The target is a [NiFe] hydrogenase assembly chaperone of the HybE family, from Pseudomonadota; the sequence shown may be one domain of it. Proteins of this family assist in the maturation of [NiFe] hydrogenases.

Target sequence: MLLIHERDPAALVASAYRRIERERMAGLPVHNEELAVETVGFQRWADHWLGIVIAPWCMSLLLLPGSAGTWIAATENARIFHRFPAGDFAFLGSEEPEIGEYQSCALFSPMSQFASQSDAVLTAHAALLALIRAPEEPASQLAQKALSSPARRKFLTGNA

The site combines three surfaces. Helices supply a largely greasy face (Leu122, Ala126, Ala127, Leu129, Ala130) with Asp119 at its edge; strands supply Phe81, Asp88, Phe89, Ala106, Leu107 and Phe108; loops supply Arg79, Ser112, Gln113, Phe114 and the stretch Arg133 to Glu136. The binder is a 66-residue minibinder that meets this site with two helices.

Starting binder sequence: NEIIKEFQKMLKKIMKGILPYLRKYEKKIERGEADEEDEEELLEMVRFFLIIHNRFENMIYEMMNQ

Predicted starting complex, target first:
Amino acid sequence: MLLIHERDPAALVASAYRRIERERMAGLPVHNEELAVETVGFQRWADHWLGIVIAPWCMSLLLLPGSAGTWIAATENARIFHRFPAGDFAFLGSEEPEIGEYQSCALFSPMSQFASQSDAVLTAHAALLALIRAPEEPASQLAQKALSSPARRKFLTGNA
Amino acid sequence: NEIIKEFQKMLKKIMKGILPYLRKYEKKIERGEADEEDEEELLEMVRFFLIIHNRFENMIYEMMNQ
């Protein structure tokens, strides 16, 4: 079912993932007992909602519908690509009663590298920022270094 | 599949290497000492991880659909 979220869906996402934990994941080897379900950084991204869910078994980038007119529904055909400043990322379609249809991109599965909730939250926050912020241009930094060195500047200008 | 396991180990090692820098940056924010250069340096490391992870997932998908 397609639910259009007019408000921040983070609380509903957390509710859905806590139910998944109770019903499907508790007691499995992949369950990291140091972690709990938590949402990070849900925000408007174009017409939709972008954020991260932390769970004891995965950390996933989530995209939830914010507008019916621009939402591209996922098929059982696996992947939909979304463009971010960091590149094109493949998302899979999913559905849960609390949140309807959504799309997810797993960043970690499983979560054994995280010894604490704090580490997972720091990682999620940094991952989201790294995804959506344009990187600094390396070529301009190299040109500035070349110009700032008097000896190198003399060499480059060719006083021969 | 041994190739998949090797890449998964590599990604885990990369993230474990990034975690100390994440913690250090958080400490700098708490002290009011963080600047734009510190943030961009950290984001470059995390962005590098995201790009490698994305390429690996695409490789797995292509292998599974052959």
């Amino acid at each position: 079912m397609l639910l259009i979220h007019e408000r921040d869906p983070a609380a509903l996402v957390a509710s859905a993932y806590r139910r998944i934990e109770r019903e499907r994941m508790a007691g499995l080897p992949v369950h990291n007992e140091e972690l709990a379900v938590e949402t990070v950084g849900f925000q408007r991204w174009a017409d939709h909602w972008l954020g991260i869910v932390i769970a004891p078994w995965c950390m996933s980038l989530l995209l939830l519908p914010g507008s019916a007119g621009t939402w591209i529904a996922a098929t059982e055909n696996a992947r939909i690509f979304h463009r971010f400043p960091a590149g094109d990322f493949a998302f899979l379609g999913s559905e849960e009663p609390e949140i309807g249809e959504y799309q997810s991109c797993a960043l970690f599965s499983p979560m054994s590298q995280f010894a604490s909730q704090s580490d997972a939250v720091l990682t999620a926050h940094a991952a989201l920022l790294a995804l959506i912020r344009a990187p600094e241009e390396p070529a301009s930094q190299l040109a500035q270094k070349a110009l700032s060195s008097p000896a190198r500047r003399k060499f480059l200008t060719g006083n021969a | 599949n041994e190739i998949i396991k090797e890449f998964q180990k590599m990604l885990k090692k990369i993230m474990k290497g990034i975690l100390p820098y994440l913690r250090k940056y958080e400490k700098k924010i708490e002290r009011g000492e963080a600047d734009e250069e510190d943030e961009e340096e950290l984001l470059e490391m995390v962005r590098f991880f995201l790009i490698i992870h994305n390429r690996f997932e695409n490789m797995i998908y292509e292998m599974m659909n052959q």

Every structure and every binding effect described here is computed, not measured. Each step tests one or more swaps on the baseline, the best design so far.

## Step 1: positions 19 and 58

The swaps are L19N on helix 1 and N58L on helix 2. Should they be adopted, the target is predicted to be held much more weakly, so the baseline stays. In the baseline, Leu19 packs against the target's Phe114 and Asp119, and Asn58 hydrogen-bonds to Arg79. The model finds no reliable placement for the variant. A likely factor is the exchange of polar and greasy side chains at both places, though the two effects are not separated.

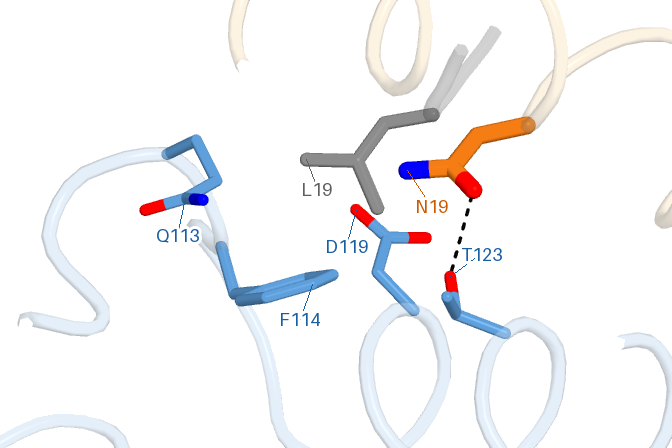
Close-up of L19N, with the old side chain in gray, the new one in orange and the target's Gln113, Phe114, Asp119 and Thr123 in blue. Here and below, any dashes link polar atoms that lie close in one sampled model; the text counts only contacts that most of the models share.

## Step 2: positions 43 and 50

The swaps are L43M and L50Y, both on helix 2. The variant's predicted affinity for the target decreases by a large margin, and the baseline stays. Met43 keeps Ala126, Leu129 and Ala130 but loses Arg133. Tyr50 keeps its greasy neighbors, including Phe89 and Ala130, and adds Ala86 and a hydrogen bond to the backbone of Ala127. Elsewhere, Leu22 loses Leu122. Perhaps the bulkier tyrosine disturbs the packing, but the contacts alone do not explain so large a loss.

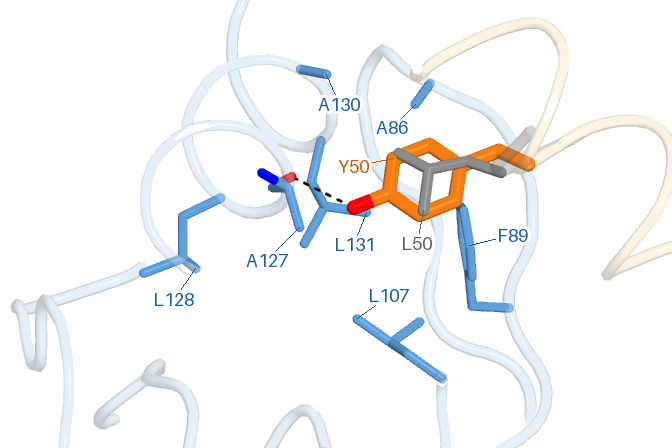
Close-up of L50Y, the old binder laid onto the new pose, with target residues Ala86, Phe89, Leu107, Ala127, Leu128, Ala130 and Leu131.

## Step 3: positions 40 and 57

The swaps are E40S and E57Q, both on helix 2. With them in place, the binder is predicted to bind the target about as before; the baseline stays. Glu40 lies against the target's Glu136, and Ser40 hydrogen-bonds to that residue instead. Position 57 only grazes Arg79 before and after. Removing a negative charge beside Glu136 might be expected to help, but no clear benefit is predicted.

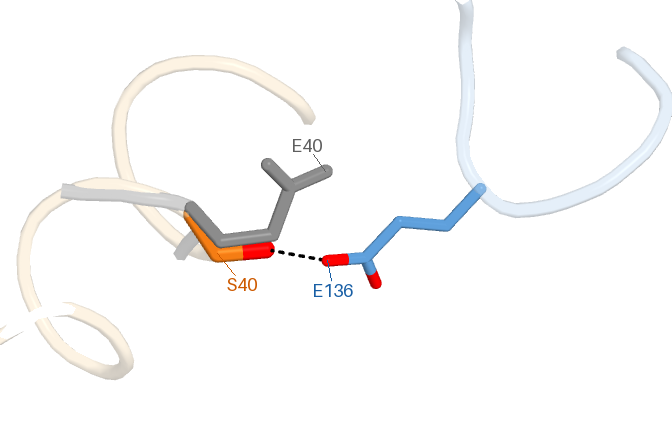
Close-up of E40S, the old binder laid onto the new pose, with target residue Glu136.

## Step 4: positions 19, 49 and 61

The swaps are L19E on helix 1, with F49H and Y61D on helix 2. Applied to this binder, they yield a far looser predicted binder of the target, and the baseline stays. Leu19 packs on Phe114 and Asp119, Phe49 on Phe108, and Tyr61 on Arg79; none of the replacements has a dependable modelled position. Glu19 would put a negative charge near Asp119, a plausible source of trouble, but the three swaps cannot be told apart.

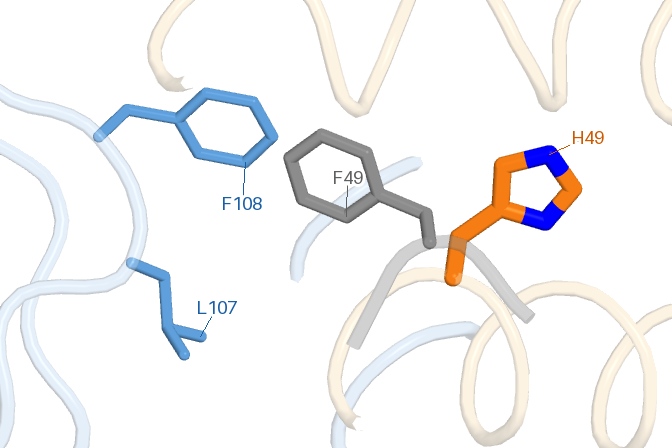
Close-up of F49H, laid onto the earlier design's pose, with target residues Leu107 and Phe108.

## Step 5: positions 12, 61 and 63

The swaps are K12D on helix 1, with Y61Q and M63D on helix 2. Predicted result against the target: a large regression from the baseline, which stays. Lys12 hydrogen-bonds to Ser112 and packs on Gln113; Asp12 merely grazes Gln113, and nearby Met15 loses Phe114. Gln61 still packs on Arg79, while position 63 has no lasting contact either way. The shorter aspartate probably reaches less of the loop, though the swaps are not isolated.

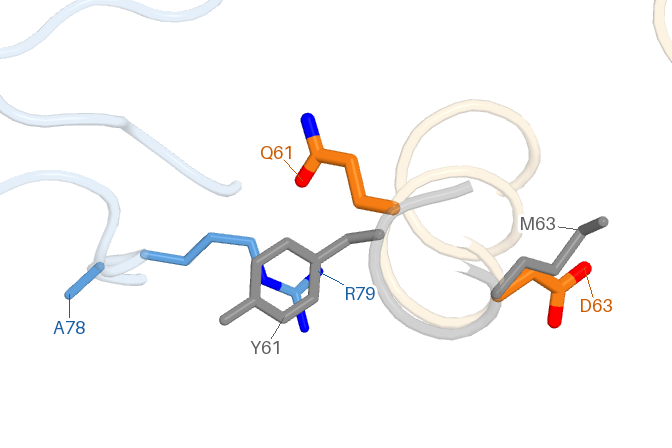
Close-up of Y61Q and M63D, with target residues Ala78 and Arg79.

## Step 6: positions 19 and 26

The swaps are L19R and E26L, both on helix 1. The thing to know about this pair is that it is predicted to weaken the interaction with the target greatly; the baseline stays. Arg19 gives up Phe114 and Asp119 for Gln113, packing on it and hydrogen-bonding to its backbone. Leu26 still packs on Leu122. Lys12 loses its bond to Ser112, and Met15 loses Phe114 and Thr123. A long, charged side chain seems a poor replacement for a greasy one here, but E26L may contribute.

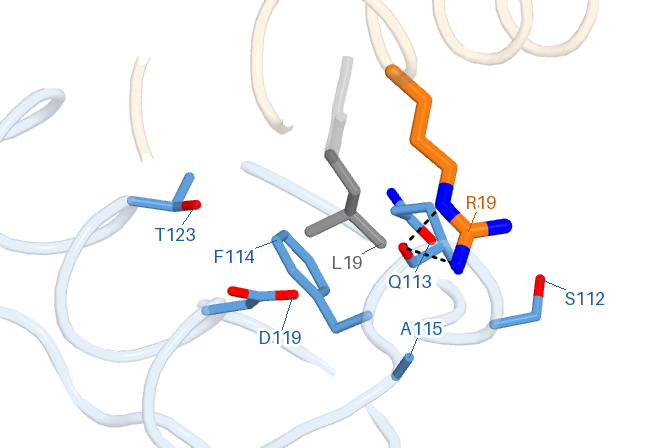
Close-up of L19R, with target residues Ser112, Gln113, Phe114, Ala115, Asp119 and Thr123.

## Step 7: positions 12, 16 and 39

The swaps are K12H and K16N on helix 1, with E39S on helix 2. Should they be adopted, the target is expected to be held far more weakly, and the baseline stays. His12 and Asn16 make only fleeting contact where the lysines packed on Gln113, and the bond from position 12 to Ser112 is gone. Ser39 makes no lasting contact, whereas Glu39 forms a salt bridge with Arg133. Serine carries no charge to replace that bridge, which may account for part of the loss.

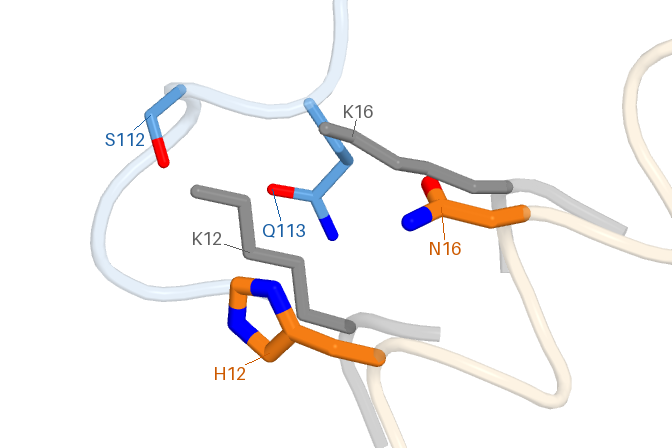
Close-up of K12H and K16N, with target residues Ser112 and Gln113.

## Step 8: positions 43, 53 and 54

The swaps are L43F, H53I and N54L, all on helix 2. The variant's affinity for the target is predicted to fall sharply, and the baseline stays. Leu43 packs on Ala126, Leu129, Ala130 and Arg133; His53 and Asn54 hydrogen-bond to the backbones of Ala106 and Asp88. The variant has no trustworthy modelled pose. Isoleucine and leucine side chains cannot form hydrogen bonds, a probable handicap beside the strands, though the larger Phe43 may also matter.

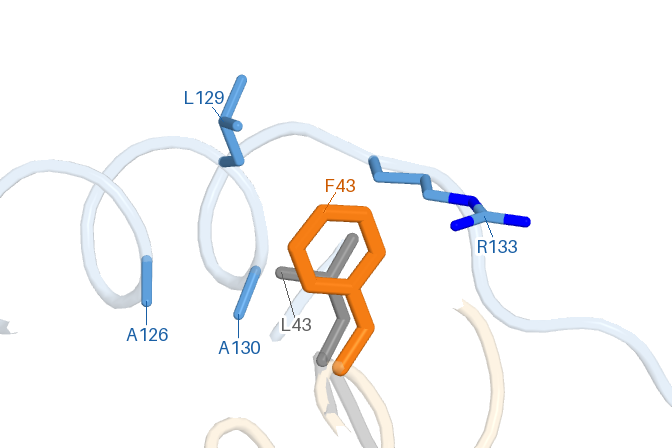
Close-up of L43F, with target residues Ala126, Leu129, Ala130 and Arg133.

## Step 9: positions 19 and 51

The swaps are L19I on helix 1 and I51R on helix 2. With both in place, the binder is predicted to bind the target more readily, so they are carried forward as the new baseline. Ile19 keeps the packing on Phe114 and Asp119. Ile51 only grazes Ala86, while Arg51 hydrogen-bonds to its backbone. That added polar contact may help, but neither swap is tested alone.

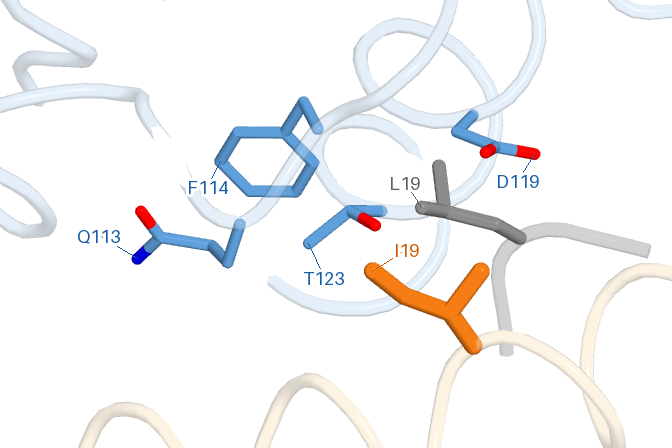
Close-up of L19I, with target residues Gln113, Phe114, Asp119 and Thr123.

## Step 10: positions 29, 49 and 58

The swaps are I29K on helix 1, with F49Y and N58Q on helix 2. Applied to this binder, they yield a tighter predicted binder of the target, and all three join the baseline. Tyr49 keeps the packing on Phe108 and adds a hydrogen bond to the backbone of Leu107. Gln58 keeps the bond to Arg79, while Lys29 loses Ile29's contact with Leu156. The pose shifts, costing Leu50 its contacts with Ala127 and Leu131 and Arg51 its bond to Ala86. Tyrosine's added hydroxyl is a plausible contributor, not a proven one.

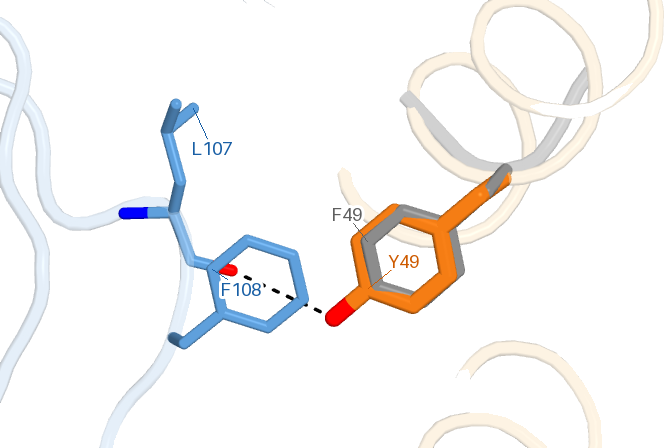
Close-up of F49Y, with target residues Leu107 and Phe108.

## Step 11: positions 44 and 54

The swaps are E44N and N54D, both on helix 2. Predicted result against the target: a regression from the baseline, which stays. Asn54 hydrogen-bonds to the backbone of Asp88 and packs on Phe89; Asp54 keeps neither contact. Asn44 just grazes Leu142, where Glu44 has no steady partner. A negative charge close to Asp88 is probably unwelcome, although E44N is also present.

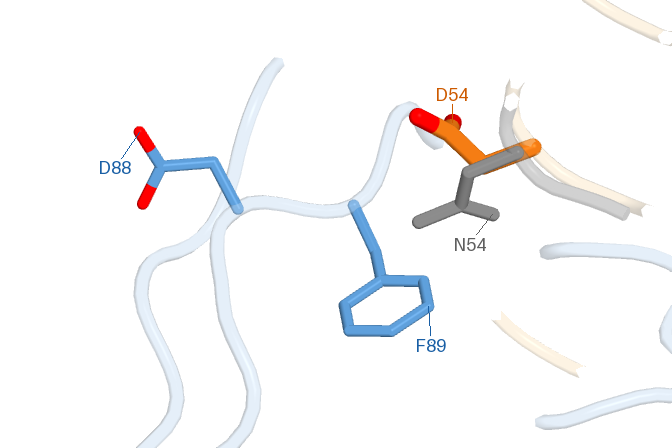
Close-up of N54D, with target residues Asp88 and Phe89.

## Step 12: positions 22 and 54

The swaps are L22I on helix 1 and N54D on helix 2. The thing to know about this pair is that it is predicted to weaken the interaction with the target; the baseline stays. Ile22 retains Leu122 and Thr123. Asp54 still packs on Phe89 but loses the bond to Asp88's backbone. Arg51 regains its bond to Ala86, yet Met15 loses Phe114. Like charges at position 54 and Asp88 again offer a possible reason.

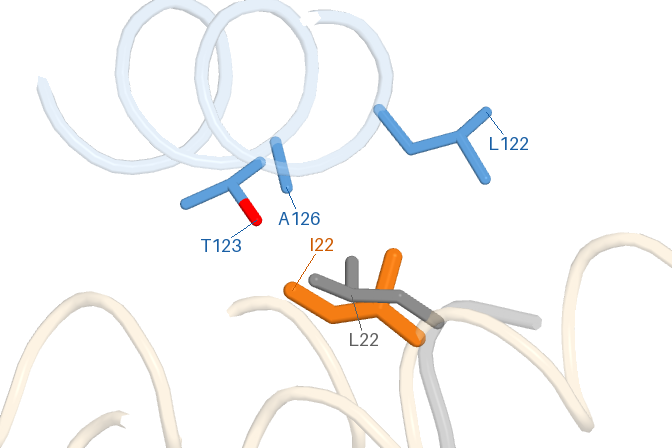
Close-up of L22I, with target residues Leu122, Thr123 and Ala126.

## Step 13: positions 14, 22 and 44

The swaps are I14R and L22I on helix 1, with E44N on helix 2. Should they be adopted, the target is predicted to be held much more weakly, and the baseline stays. Positions 14 and 44 have no steady target contact before or after, and Ile22 keeps Leu122 and Thr123. The visible losses lie elsewhere: Met15 leaves Phe114, and Tyr49 loses its bond to Leu107's backbone. The contacts do not show which swap causes this.

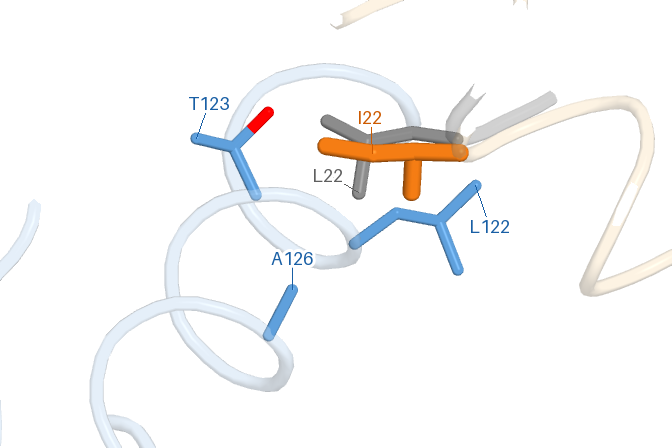
Close-up of L22I in this combination, with target residues Leu122, Thr123 and Ala126.

## Step 14: positions 26, 33 and 54

The swaps are E26H on helix 1, E33A in the loop between the helices, and N54D on helix 2. The variant's predicted affinity for the target decreases, and the baseline stays. His26 still packs on Leu122, and position 33 touches nothing steadily in either form. Asp54 keeps Phe89 but not the bond to Asp88's backbone. That lost bond is the clearest change, and charge repulsion may lie behind it.

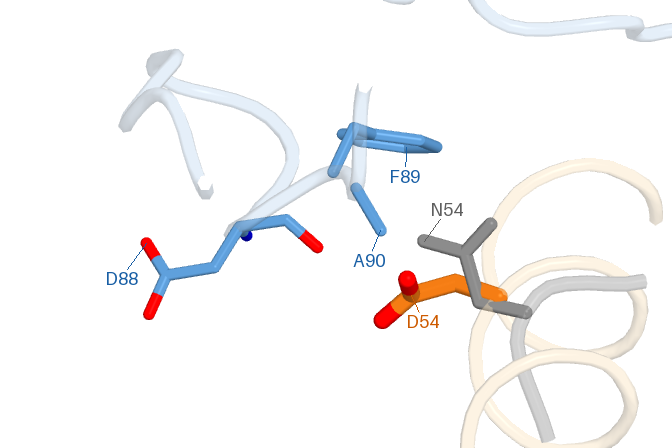
Close-up of N54D, with target residues Asp88, Phe89 and Ala90.

## Step 15: positions 22, 37 and 40

The swaps are L22Y on helix 1, with E37D and E40Y on helix 2. With them in place, the binder is predicted to bind the target far less readily; the baseline stays. Tyr22 still packs on Leu122 and Thr123, Asp37 packs on Gln141, and Tyr40 gains Glu136, Glu137 and Pro138. Lys12 loses its packing on Ser112. More contact does not mean better predicted binding here; the bulk of the two tyrosines may be a burden, but the contacts do not settle it.

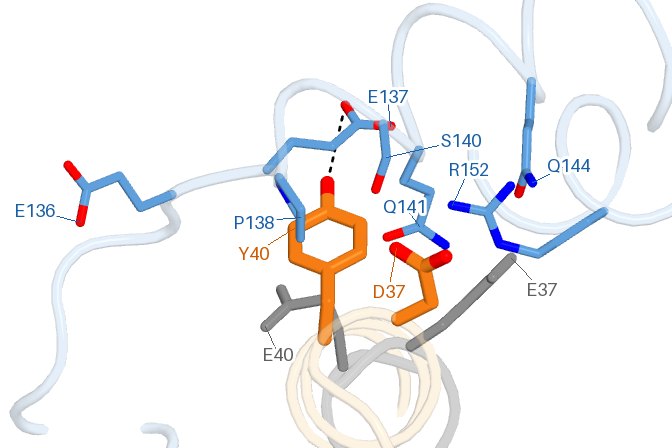
Close-up of E40Y and E37D, with target residues Glu136, Glu137, Pro138, Ser140, Gln141, Gln144 and Arg152.

## Step 16: positions 19, 37 and 53

The swaps are I19M on helix 1, with E37D and H53L on helix 2. Applied to this binder, they yield a predicted binder about equivalent to the baseline, which stays. Met19, still greasy, keeps Phe114 and Asp119. Leu53 packs on Leu107 but loses His53's bonds to the backbones of Ala106 and Leu107. Asp37 has no steady contact. Glu57 gains a salt bridge with Arg79, which may offset the lost bonds.

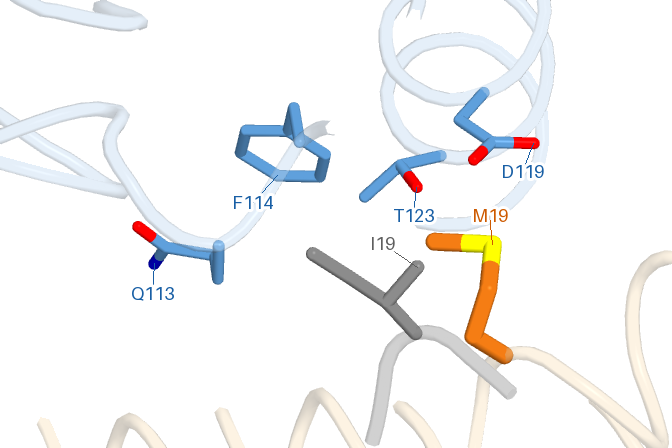
Close-up of I19M, with target residues Gln113, Phe114, Asp119 and Thr123.

## Step 17: positions 19, 23 and 39

The swaps are I19N and R23V on helix 1, with E39M on helix 2. Predicted result against the target: a large regression from the baseline, which stays. Asn19 and Val23 hold no steady contact, and Met39 only skims Arg133. The pose shifts and Lys12 leaves Ser112 and Gln113, although Glu57 gains a salt bridge with Arg79. Uncharged Val23 and Met39 cannot maintain the salt bridges to Asp119 and Arg133, a likely part of the loss.

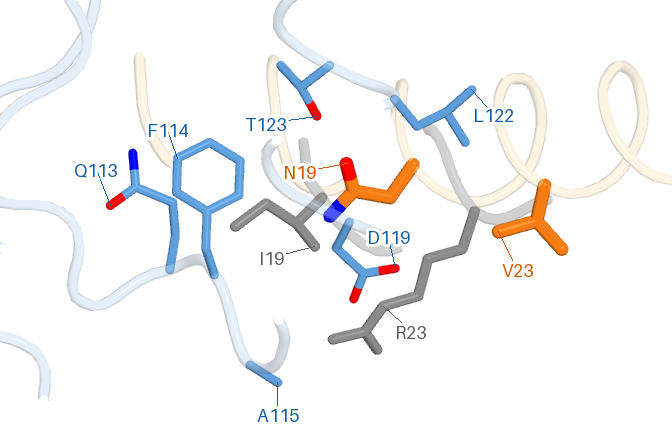
Close-up of I19N and R23V, with target residues Gln113, Phe114, Ala115, Asp119, Leu122 and Thr123.

## Step 18: positions 15, 37 and 54

The swaps are M15Q on helix 1, with E37D and N54D on helix 2. The thing to know about this set is that it is predicted to weaken the interaction with the target; the baseline stays. Gln15 keeps Phe108 and hydrogen-bonds to Gln113, but loses the packing on Phe114 and Thr123. Asp54 trades the backbone of Asp88 for that of Ala90. Lys12 loses Ser112 and Gln113. A polar side chain probably suits the greasy pocket around Met15 less well, though N54D is present too.

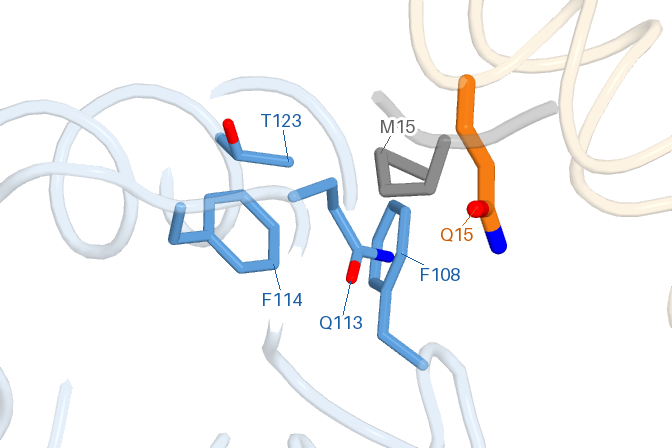
Close-up of M15Q, with target residues Phe108, Gln113, Phe114 and Thr123.

## The final design and what the target wants

The overall best is the baseline set at step 10. It carries L19I, I29K, F49Y, I51R and N58Q, and is predicted to bind better than the start.

Final binder sequence: NEIIKEFQKMLKKIMKGIIPYLRKYEKKKERGEADEEDEEELLEMVRFYLRIHNRFEQMIYEMMNQ

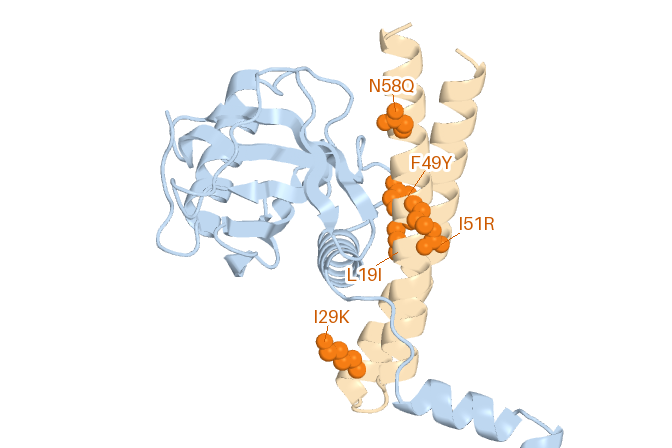
The whole final complex, with the target in pale blue, the binder in pale orange and the side chains that differ from the start as orange spheres.

On helix 1, the predictions favor a greasy side chain at position 19, against Phe114 and Asp119: leucine, isoleucine and methionine all serve, while every set with a polar or charged residue there does much worse. Met15 and Leu22 add greasy packing, and replacements at either appear only in losing sets. Lysines at 12 and 16 suit the Ser112 and Gln113 loop, and Arg23 pairs with Asp119.

On helix 2, Glu39 pairs with Arg133, and Leu43, Val46 and Leu50 cover the greasy helical face. An aromatic residue at 49 suits Phe108, with tyrosine part of an improving set. Asparagine at 54 reaches the backbone of Asp88. Asparagine or glutamine at 58 can hydrogen-bond to Arg79, and Tyr61 packs on that same arginine. His53 seems more negotiable, since a set containing leucine there holds level.

The clearest thing to avoid is aspartate at 54: all four sets containing it are predicted to be worse, whatever accompanies it. The predictions also counsel against removing the charges at 23 and 39, or adding bulk at 22, 40, 43 or 50, though most of these swaps are tested only in company, so their separate effects remain uncertain.